Student: What surface does this nanobody cover on its target, a transposase DDE domain-containing protein from Lachnospiraceae?

The target sequence is: MRQRAPKLDKHVDKDVVLCSTTNRRVSNHTTDILLQDAIPFTKNWKRIPFYKREEYRGADQICVFSINRNLYGRARRSISQLDRMDRNRLLLNVI

The starting nanobody is: EVQLVESGGGLVQPGGSLTLSCAASGSISGLNSLAWYRQAPGKKRELVAEILFDFVDIYMDSVKGRFTISRDNAKNSVYLQMNSLRAEDTAVYYCAAKKLSFGGGAETHWGQGTLVTVSS

Predicted complex (target, then binder):
Amino acid sequence: MRQRAPKLDKHVDKDVVLCSTTNRRVSNHTTDILLQDAIPFTKNWKRIPFYKREEYRGADQICVFSINRNLYGRARRSISQLDRMDRNRLLLNVI
Amino acid sequence: EVQLVESGGGLVQPGGSLTLSCAASGSISGLNSLAWYRQAPGKKRELVAEILFDFVDIYMDSVKGRFTISRDNAKNSVYLQMNSLRAEDTAVYYCAAKKLSFGGGAETHWGQGTLVTVSS
Repeated sequence: MRQRAPKLDKHVDKDVVLCSTTNRRVSNHTTDILLQDAIPFTKNWKRIPFYKREEYRGADQICVFSINRNLYGRARRSISQLDRMDRNRLLLNVI
Repeated sequence: EVQLVESGGGLVQPGGSLTLSCAASGSISGLNSLAWYRQAPGKKRELVAEILFDFVDIYMDSVKGRFTISRDNAKNSVYLQMNSLRAEDTAVYYCAAKKLSFGGGAETHWGQGTLVTVSS
């Protein structure tokens, strides 16, 4: 039997943003590659305020991917497998 | 070059409150990530709170509901309101600002830090 979950709770407080995109197809491809590599992540679509939408070429939402800080290196290697067209549509958070 | 100066740290009792301030000496209008990090003795620096793209607020789980990040564009400043402080919040707090760009790349600016001690 593995050790109890309470020790694992100490990892919850270390999430960081991995990347973001306004492009739905790119968000789906990013999701697929992270799942393929078994990297736990959260994915949240955030509404872009009306006054900011021109900056994002009229998009009304942006998808923010977050991962545990300890997995950042693995997550970066995972999304580096996306083709260049997808990678160029990511706002990558370089730590 | 943007330079960041944190202030507002100090000694506070458990359950108390502090407001941290980060004043920028240069324009931060082109930077799309404004954040507070902290580093406790013997630990790695960790993200506490971030304003991303001016409209996405991100908090580490242990501070949600207790801490609030904000910015004041007129004062070129970033703030961290810390309520219900606990001993585990004791750390040096750092302000950070950077620009995330499509296709990668970032230029991160760091402050020198301000010490927060939560103790009876």

Tutor: It lies across several strands, the edge of a helix and the C-terminal tail, mainly using CDR2 and CDR3. All structures and outcomes here are predicted rather than measured. Numbering runs sequentially along each chain, without an antibody scheme, and each trial is compared with the baseline, the best design so far.

Student: What happens with E50→S and L52→H in CDR2?

Tutor: Computed binding goes down. In the baseline, L52 rests against target V17 and E50 just grazes it; the variant has no reliable pose. Histidine may be too polar beside valine, but either substitution could be responsible.

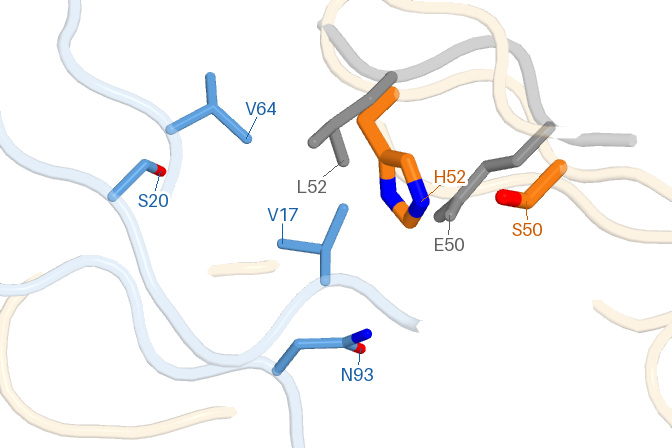
L52→H and E50→S are shown near target V17, S20, V64 and N93, with old side chains gray, new ones orange and target residues blue. Throughout, dashed lines are the polar contacts of just the one model drawn; only those that persist from model to model count as bonds in the text.

Student: And I58→Y, further along CDR2?

Tutor: It is expected to reduce affinity greatly. Isoleucine only brushes target V17, yet with tyrosine the binder cannot be placed with confidence. Perhaps the site lacks room for a ring.

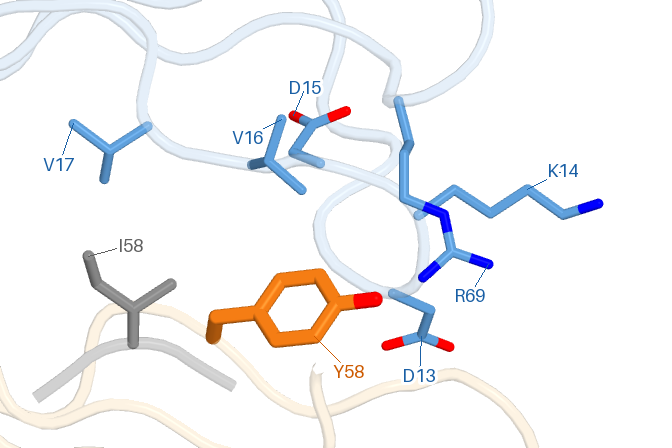
I58→Y is shown with target D13 through V17 and R69.

Student: What does F102→M do in CDR3?

Tutor: Computed binding stays about level, so F102 remains. Phenylalanine lies against target R89 and L91. Methionine keeps both and adds N88 and L90, while binder F55 reaches target Y56. A flexible hydrophobic chain apparently serves as well as the ring.

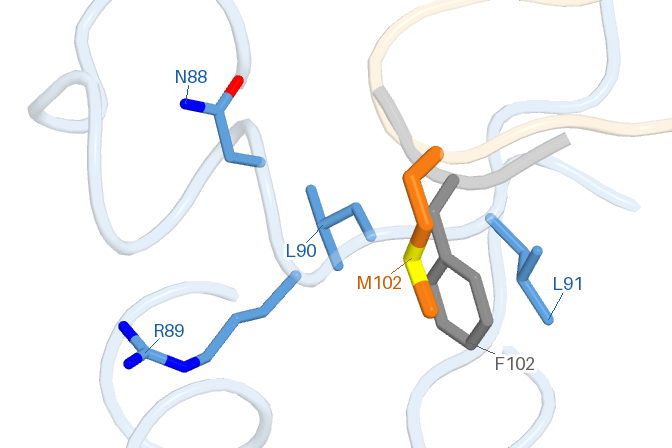
F102→M is shown with target N88 through L91.

Student: How about L52→D with F102→R?

Tutor: The predicted effect is strongly negative. L52 covers target V17 and F102 meets target R89 and L91, but with both charged, no dependable pose emerges. Burying aspartate or bringing two arginines together could each be costly.

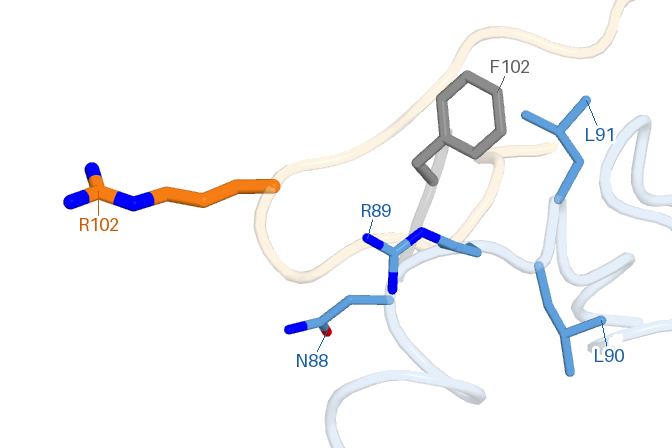
F102→R is overlaid on the baseline's pose beside target N88 through L91.

Student: And L52→I by itself?

Tutor: This variant is predicted to bind much more tightly and becomes the baseline. Isoleucine keeps target V17 and also reaches N93. Binder E50 gains a hydrogen bond to N93, binder L47 a backbone hydrogen bond to target R69, and binder I58 a contact with target D15. Binder F55 and L100 lose target K52 and L92, respectively. Branching closer to the backbone may seat CDR2 better against the strand.

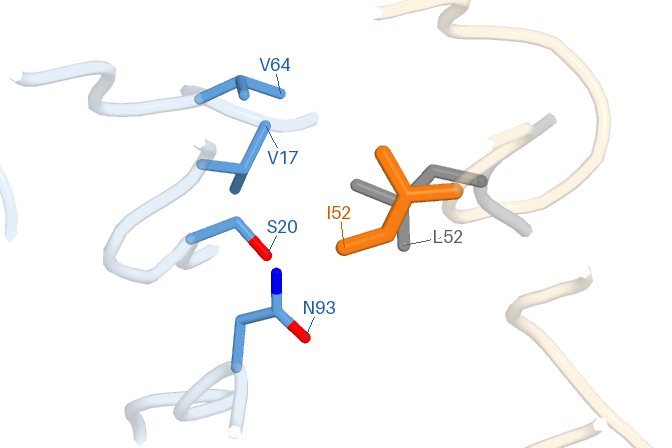
L52→I is shown with target V17, S20, V64 and N93.

Student: What about G30→S in CDR1?

Tutor: Computed binding goes down sharply. Glycine has no lasting target contact, so contacts do not explain why the pose becomes uncertain.

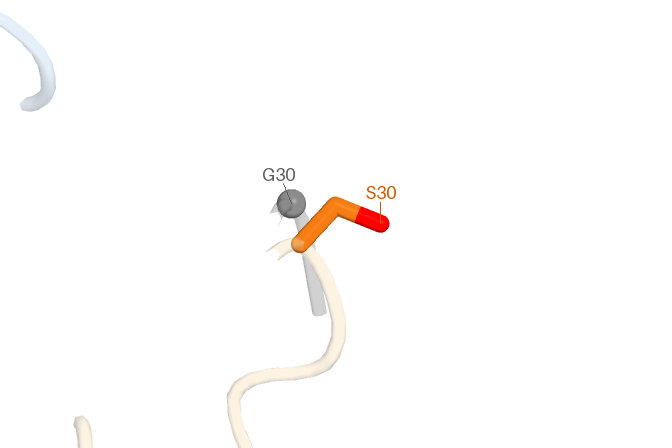
G30→S is shown with no target residue near enough to draw.

Student: Suppose D54→V in CDR2 comes with G103→H in CDR3?

Tutor: The pair is expected to reduce affinity severely. D54 forms a salt bridge with target K52, and G103 hydrogen-bonds to target L90, backbone to backbone. The variant has no trustworthy pose. Valine cannot pair with a charge, and histidine may distort the loop, but their shares are unknown.

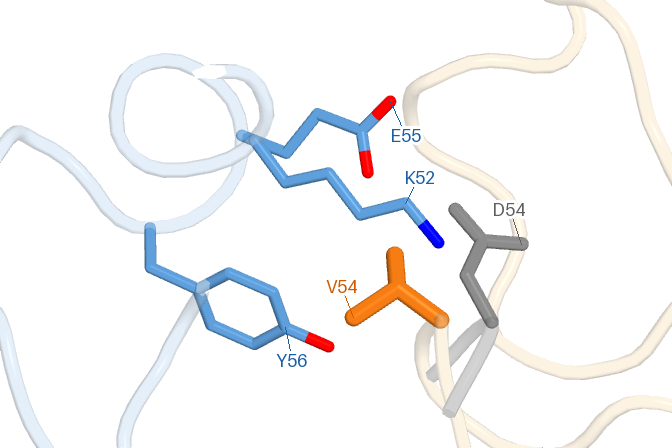
D54→V is shown with target K52, E55 and Y56.

Student: How does S29→G in CDR1 fare?

Tutor: It is predicted to bind far more weakly. Serine skims target K52 and E55, whereas glycine holds no steady contact. Binder L31 picks up target Y56 and L91, and binder L100 loses target N93. A looser CDR1 is possible, though these shifts hardly explain so large a drop.

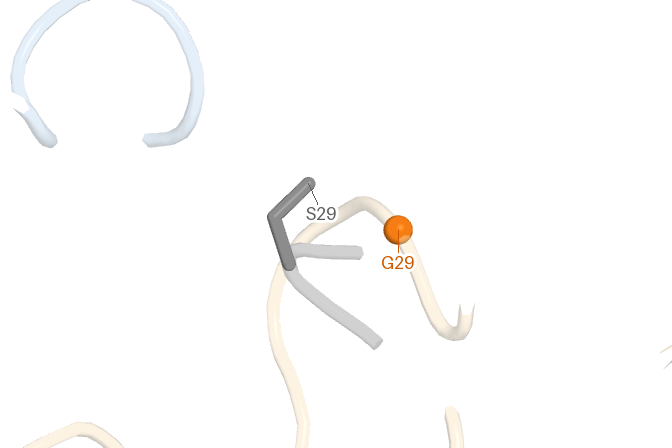
S29→G is shown with the old binder overlaid on the new pose and no target residue in range.

Student: What follows from E50→T and I58→R in CDR2?

Tutor: Computed binding goes down steeply. In the baseline, E50 bonds to target N93 and I58 lies along target D15, V16 and V17; the variant's placement is unresolved. Threonine may be too short for that bond, and arginine ill suited to the valines.

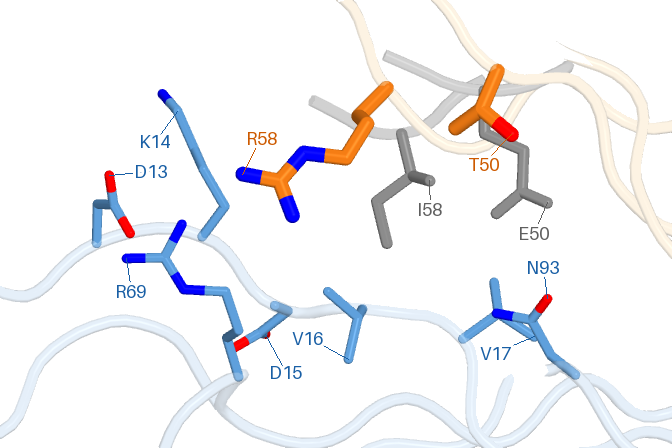
I58→R and E50→T are shown with target D13 through V17, R69 and N93.

Student: And S29→G together with F102→S?

Tutor: The predicted effect is large and negative, with no convincing pose. Serine probably cannot replace a ring spanning target Y56, R57, R89 and L91, but S29→G is already damaging alone, so the cost of F102→S is unclear.

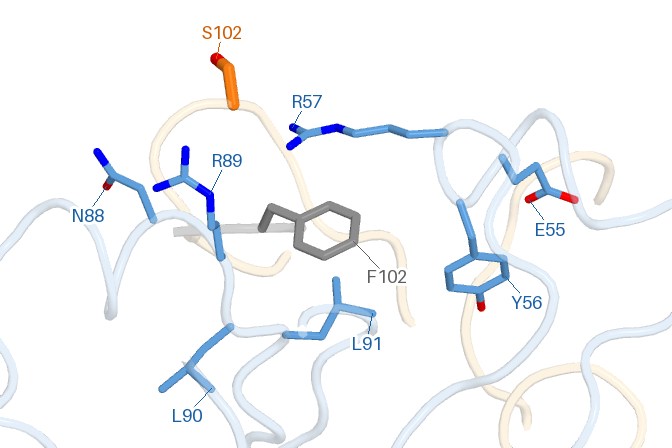
F102→S is overlaid on the baseline's pose near target Y56, R57, R89 and L91.

Student: What does G104→A do in CDR3?

Tutor: It is expected to reduce affinity substantially. Glycine only grazes target L90 and L92, yet one added methyl leaves the pose in doubt. The loop may need glycine's small size or backbone freedom.

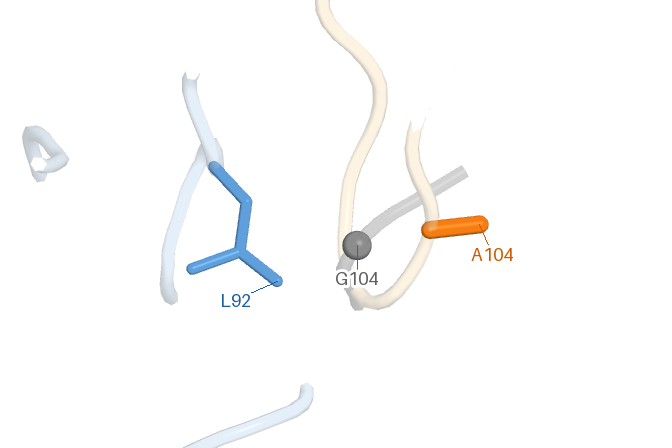
G104→A is shown beside target L92.

Student: What about G30→S combined with T108→V in CDR3?

Tutor: Computed binding goes up, and both substitutions join I52 in the baseline. Position 30 still has no steady contact, and valine, like threonine, just brushes target V94. Since G30→S alone fares badly, V108 appears to compensate, but the contacts do not show how, and T108→V is untested alone.

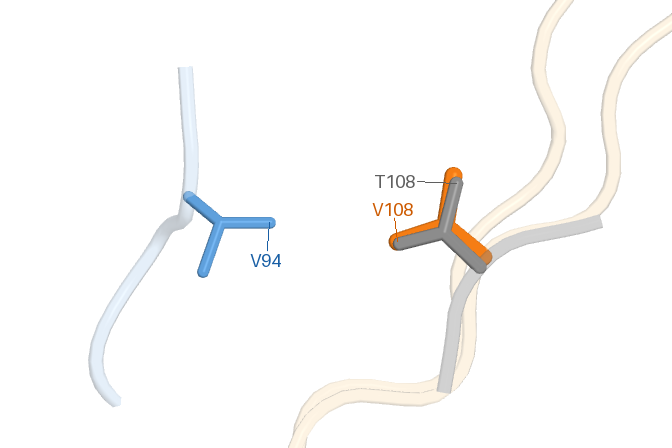
T108→V is shown beside target V94.

Student: How do E50→S and F53→Y fare in CDR2?

Tutor: The variant is predicted to bind more weakly. Tyrosine keeps phenylalanine's contacts with target S20, Y56, I62 and L91 and adds a hydrogen bond to S20. However, binder positions 50 and 98 both lose their bonds to target N93, and binder I58 loses target V16. Those losses may outweigh the new bond.

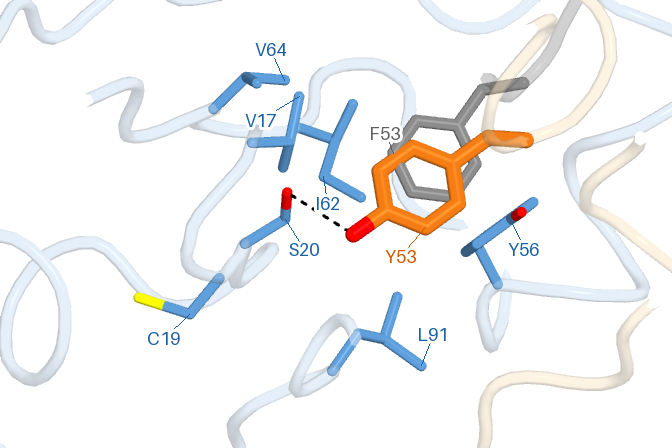
F53→Y is shown with target residues including S20, Y56, I62 and L91.

Student: And F102→Y?

Tutor: The predicted effect is roughly neutral, so the baseline stands. Tyrosine retains target R89, L90 and L91 but gives up Y56 and R57, while binder G103 gains a backbone bond to target R87. As with methionine, covering the tail may be enough.

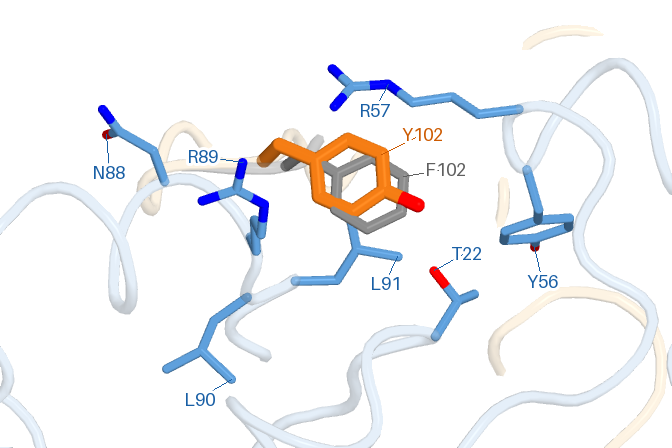
F102→Y is shown near target Y56, R57 and N88 through L91.

Student: What happens with D54→E and F55→V in CDR2?

Tutor: Together they are expected to enhance affinity, and both are carried forward. Glutamate keeps the salt bridge to target K52, adds contact with target P49 and Y56, and hydrogen-bonds to Y56, though it nears the like charge of target E55. Valine retains target K46 but gives up the ring's contacts with I48, P49 and I62, while binder V56 gains target V64. Glutamate's longer reach may help, but neither substitution is tested separately.

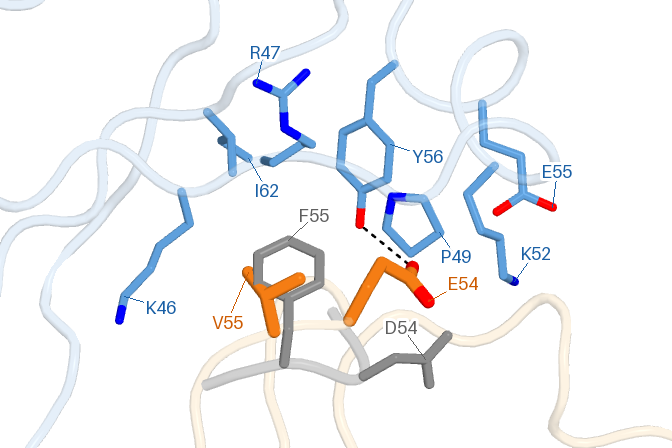
D54→E and F55→V are shown near target K46, P49, K52, E55, Y56 and I62.

Student: What about E54→G with S101→G in CDR3?

Tutor: Computed binding goes down. Glycine at 54 loses all of glutamate's contacts, while position 101 still only skims the target's tail. Binder S29 also loses its backbone bond to target K52, and binder F53 leaves target V17. The missing salt bridge is a plausible cause, as is added loop flexibility.

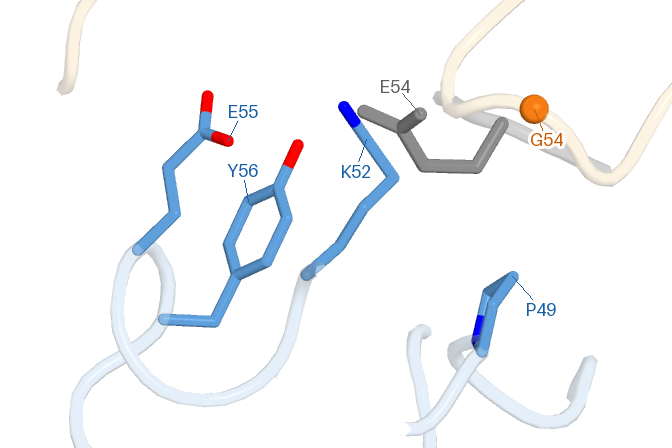
E54→G is shown with target P49, K52, E55 and Y56.

Student: And F102→I with G104→P?

Tutor: This pair is predicted to bind much more weakly. F102 spans target Y56, R57, R89 and L91, with G104 lightly touching target L90 and L92; the variant finds no clear pose. Proline may restrict a loop that does not even tolerate alanine there, although isoleucine could contribute.

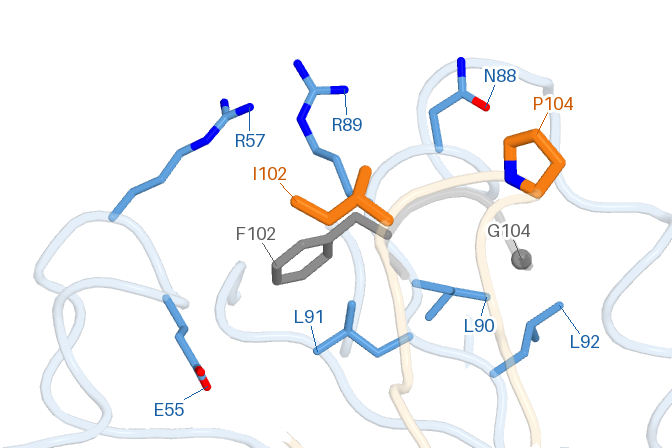
F102→I and G104→P are shown with target E55, R57 and N88 through L92.

Student: How does L100→Y in CDR3 turn out?

Tutor: The predicted effect is heavily negative. Leucine sits against target N93, and tyrosine yields no reliable placement. Its ring may crowd the tail.

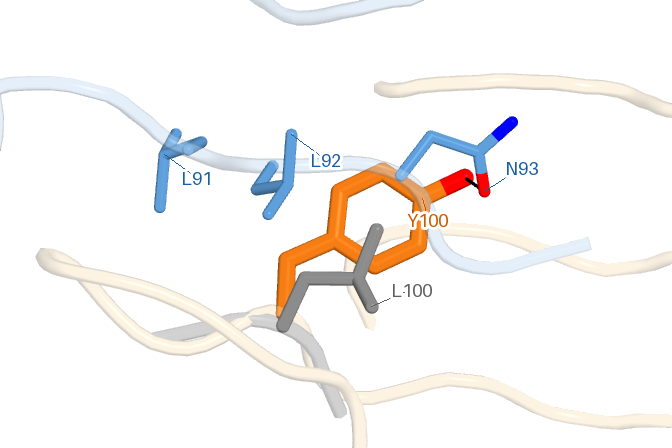
L100→Y is shown with target L91, L92 and N93.

Student: And K98→Y, in the same loop?

Tutor: Computed binding goes down a long way. Lysine hydrogen-bonds to target N93 and the backbone of V94, while the variant's pose is uncertain. A rigid ring probably cannot reproduce both bonds.

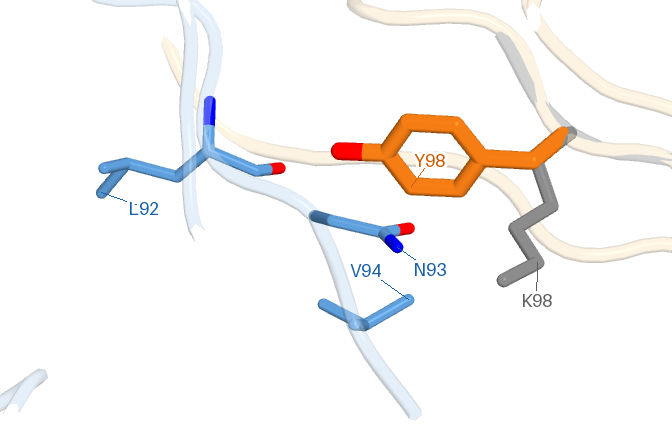
K98→Y is overlaid on the baseline's pose beside target L92, N93 and V94.

Student: Which design ranks highest overall?

Tutor: The one carrying G30→S, L52→I, D54→E, F55→V and T108→V. It has a confidently modelled interface and is predicted to bind far more tightly than the start.

Its sequence is: EVQLVESGGGLVQPGGSLTLSCAASGSISSLNSLAWYRQAPGKKRELVAEIIFEVVDIYMDSVKGRFTISRDNAKNSVYLQMNSLRAEDTAVYYCAAKKLSFGGGAEVHWGQGTLVTVSS

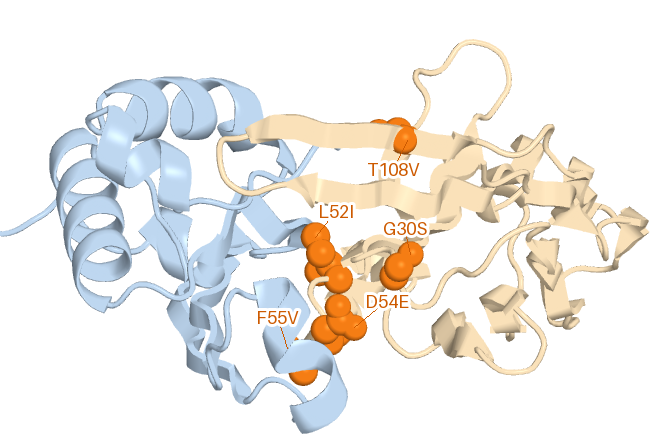
The whole complex is shown with the target pale blue, the binder pale orange and side chains differing from the start as orange spheres.

Student: So what does this target want from a binder?

Tutor: The predictions favor hydrophobic CDR2 side chains over the target's strands: I52 on V17, F53 against V17, I62 and V64, and I58 along D15 to V17. Isoleucine at 52 is the clearest single gain. They also favor an acid at binder position 54 facing target K52, best as glutamate paired with V55.

On the target's tail, N93 is held by hydrogen bonds from binder E50 and K98 and flanked by binder I52 and L100. Binder position 102 suits a large, mostly hydrophobic side chain over target R89 and L91, with phenylalanine, methionine and tyrosine comparable, while binder G103 supplies a backbone bond to target L90.

In the binder, the predictions argue against tyrosine at 58, 98 or 100, glycine at 29, alanine at 104, and S30 without V108. Charges at 52, 58 or 102, shortening E50 and removing the acid at 54 also look unfavorable, though that evidence comes only from paired substitutions.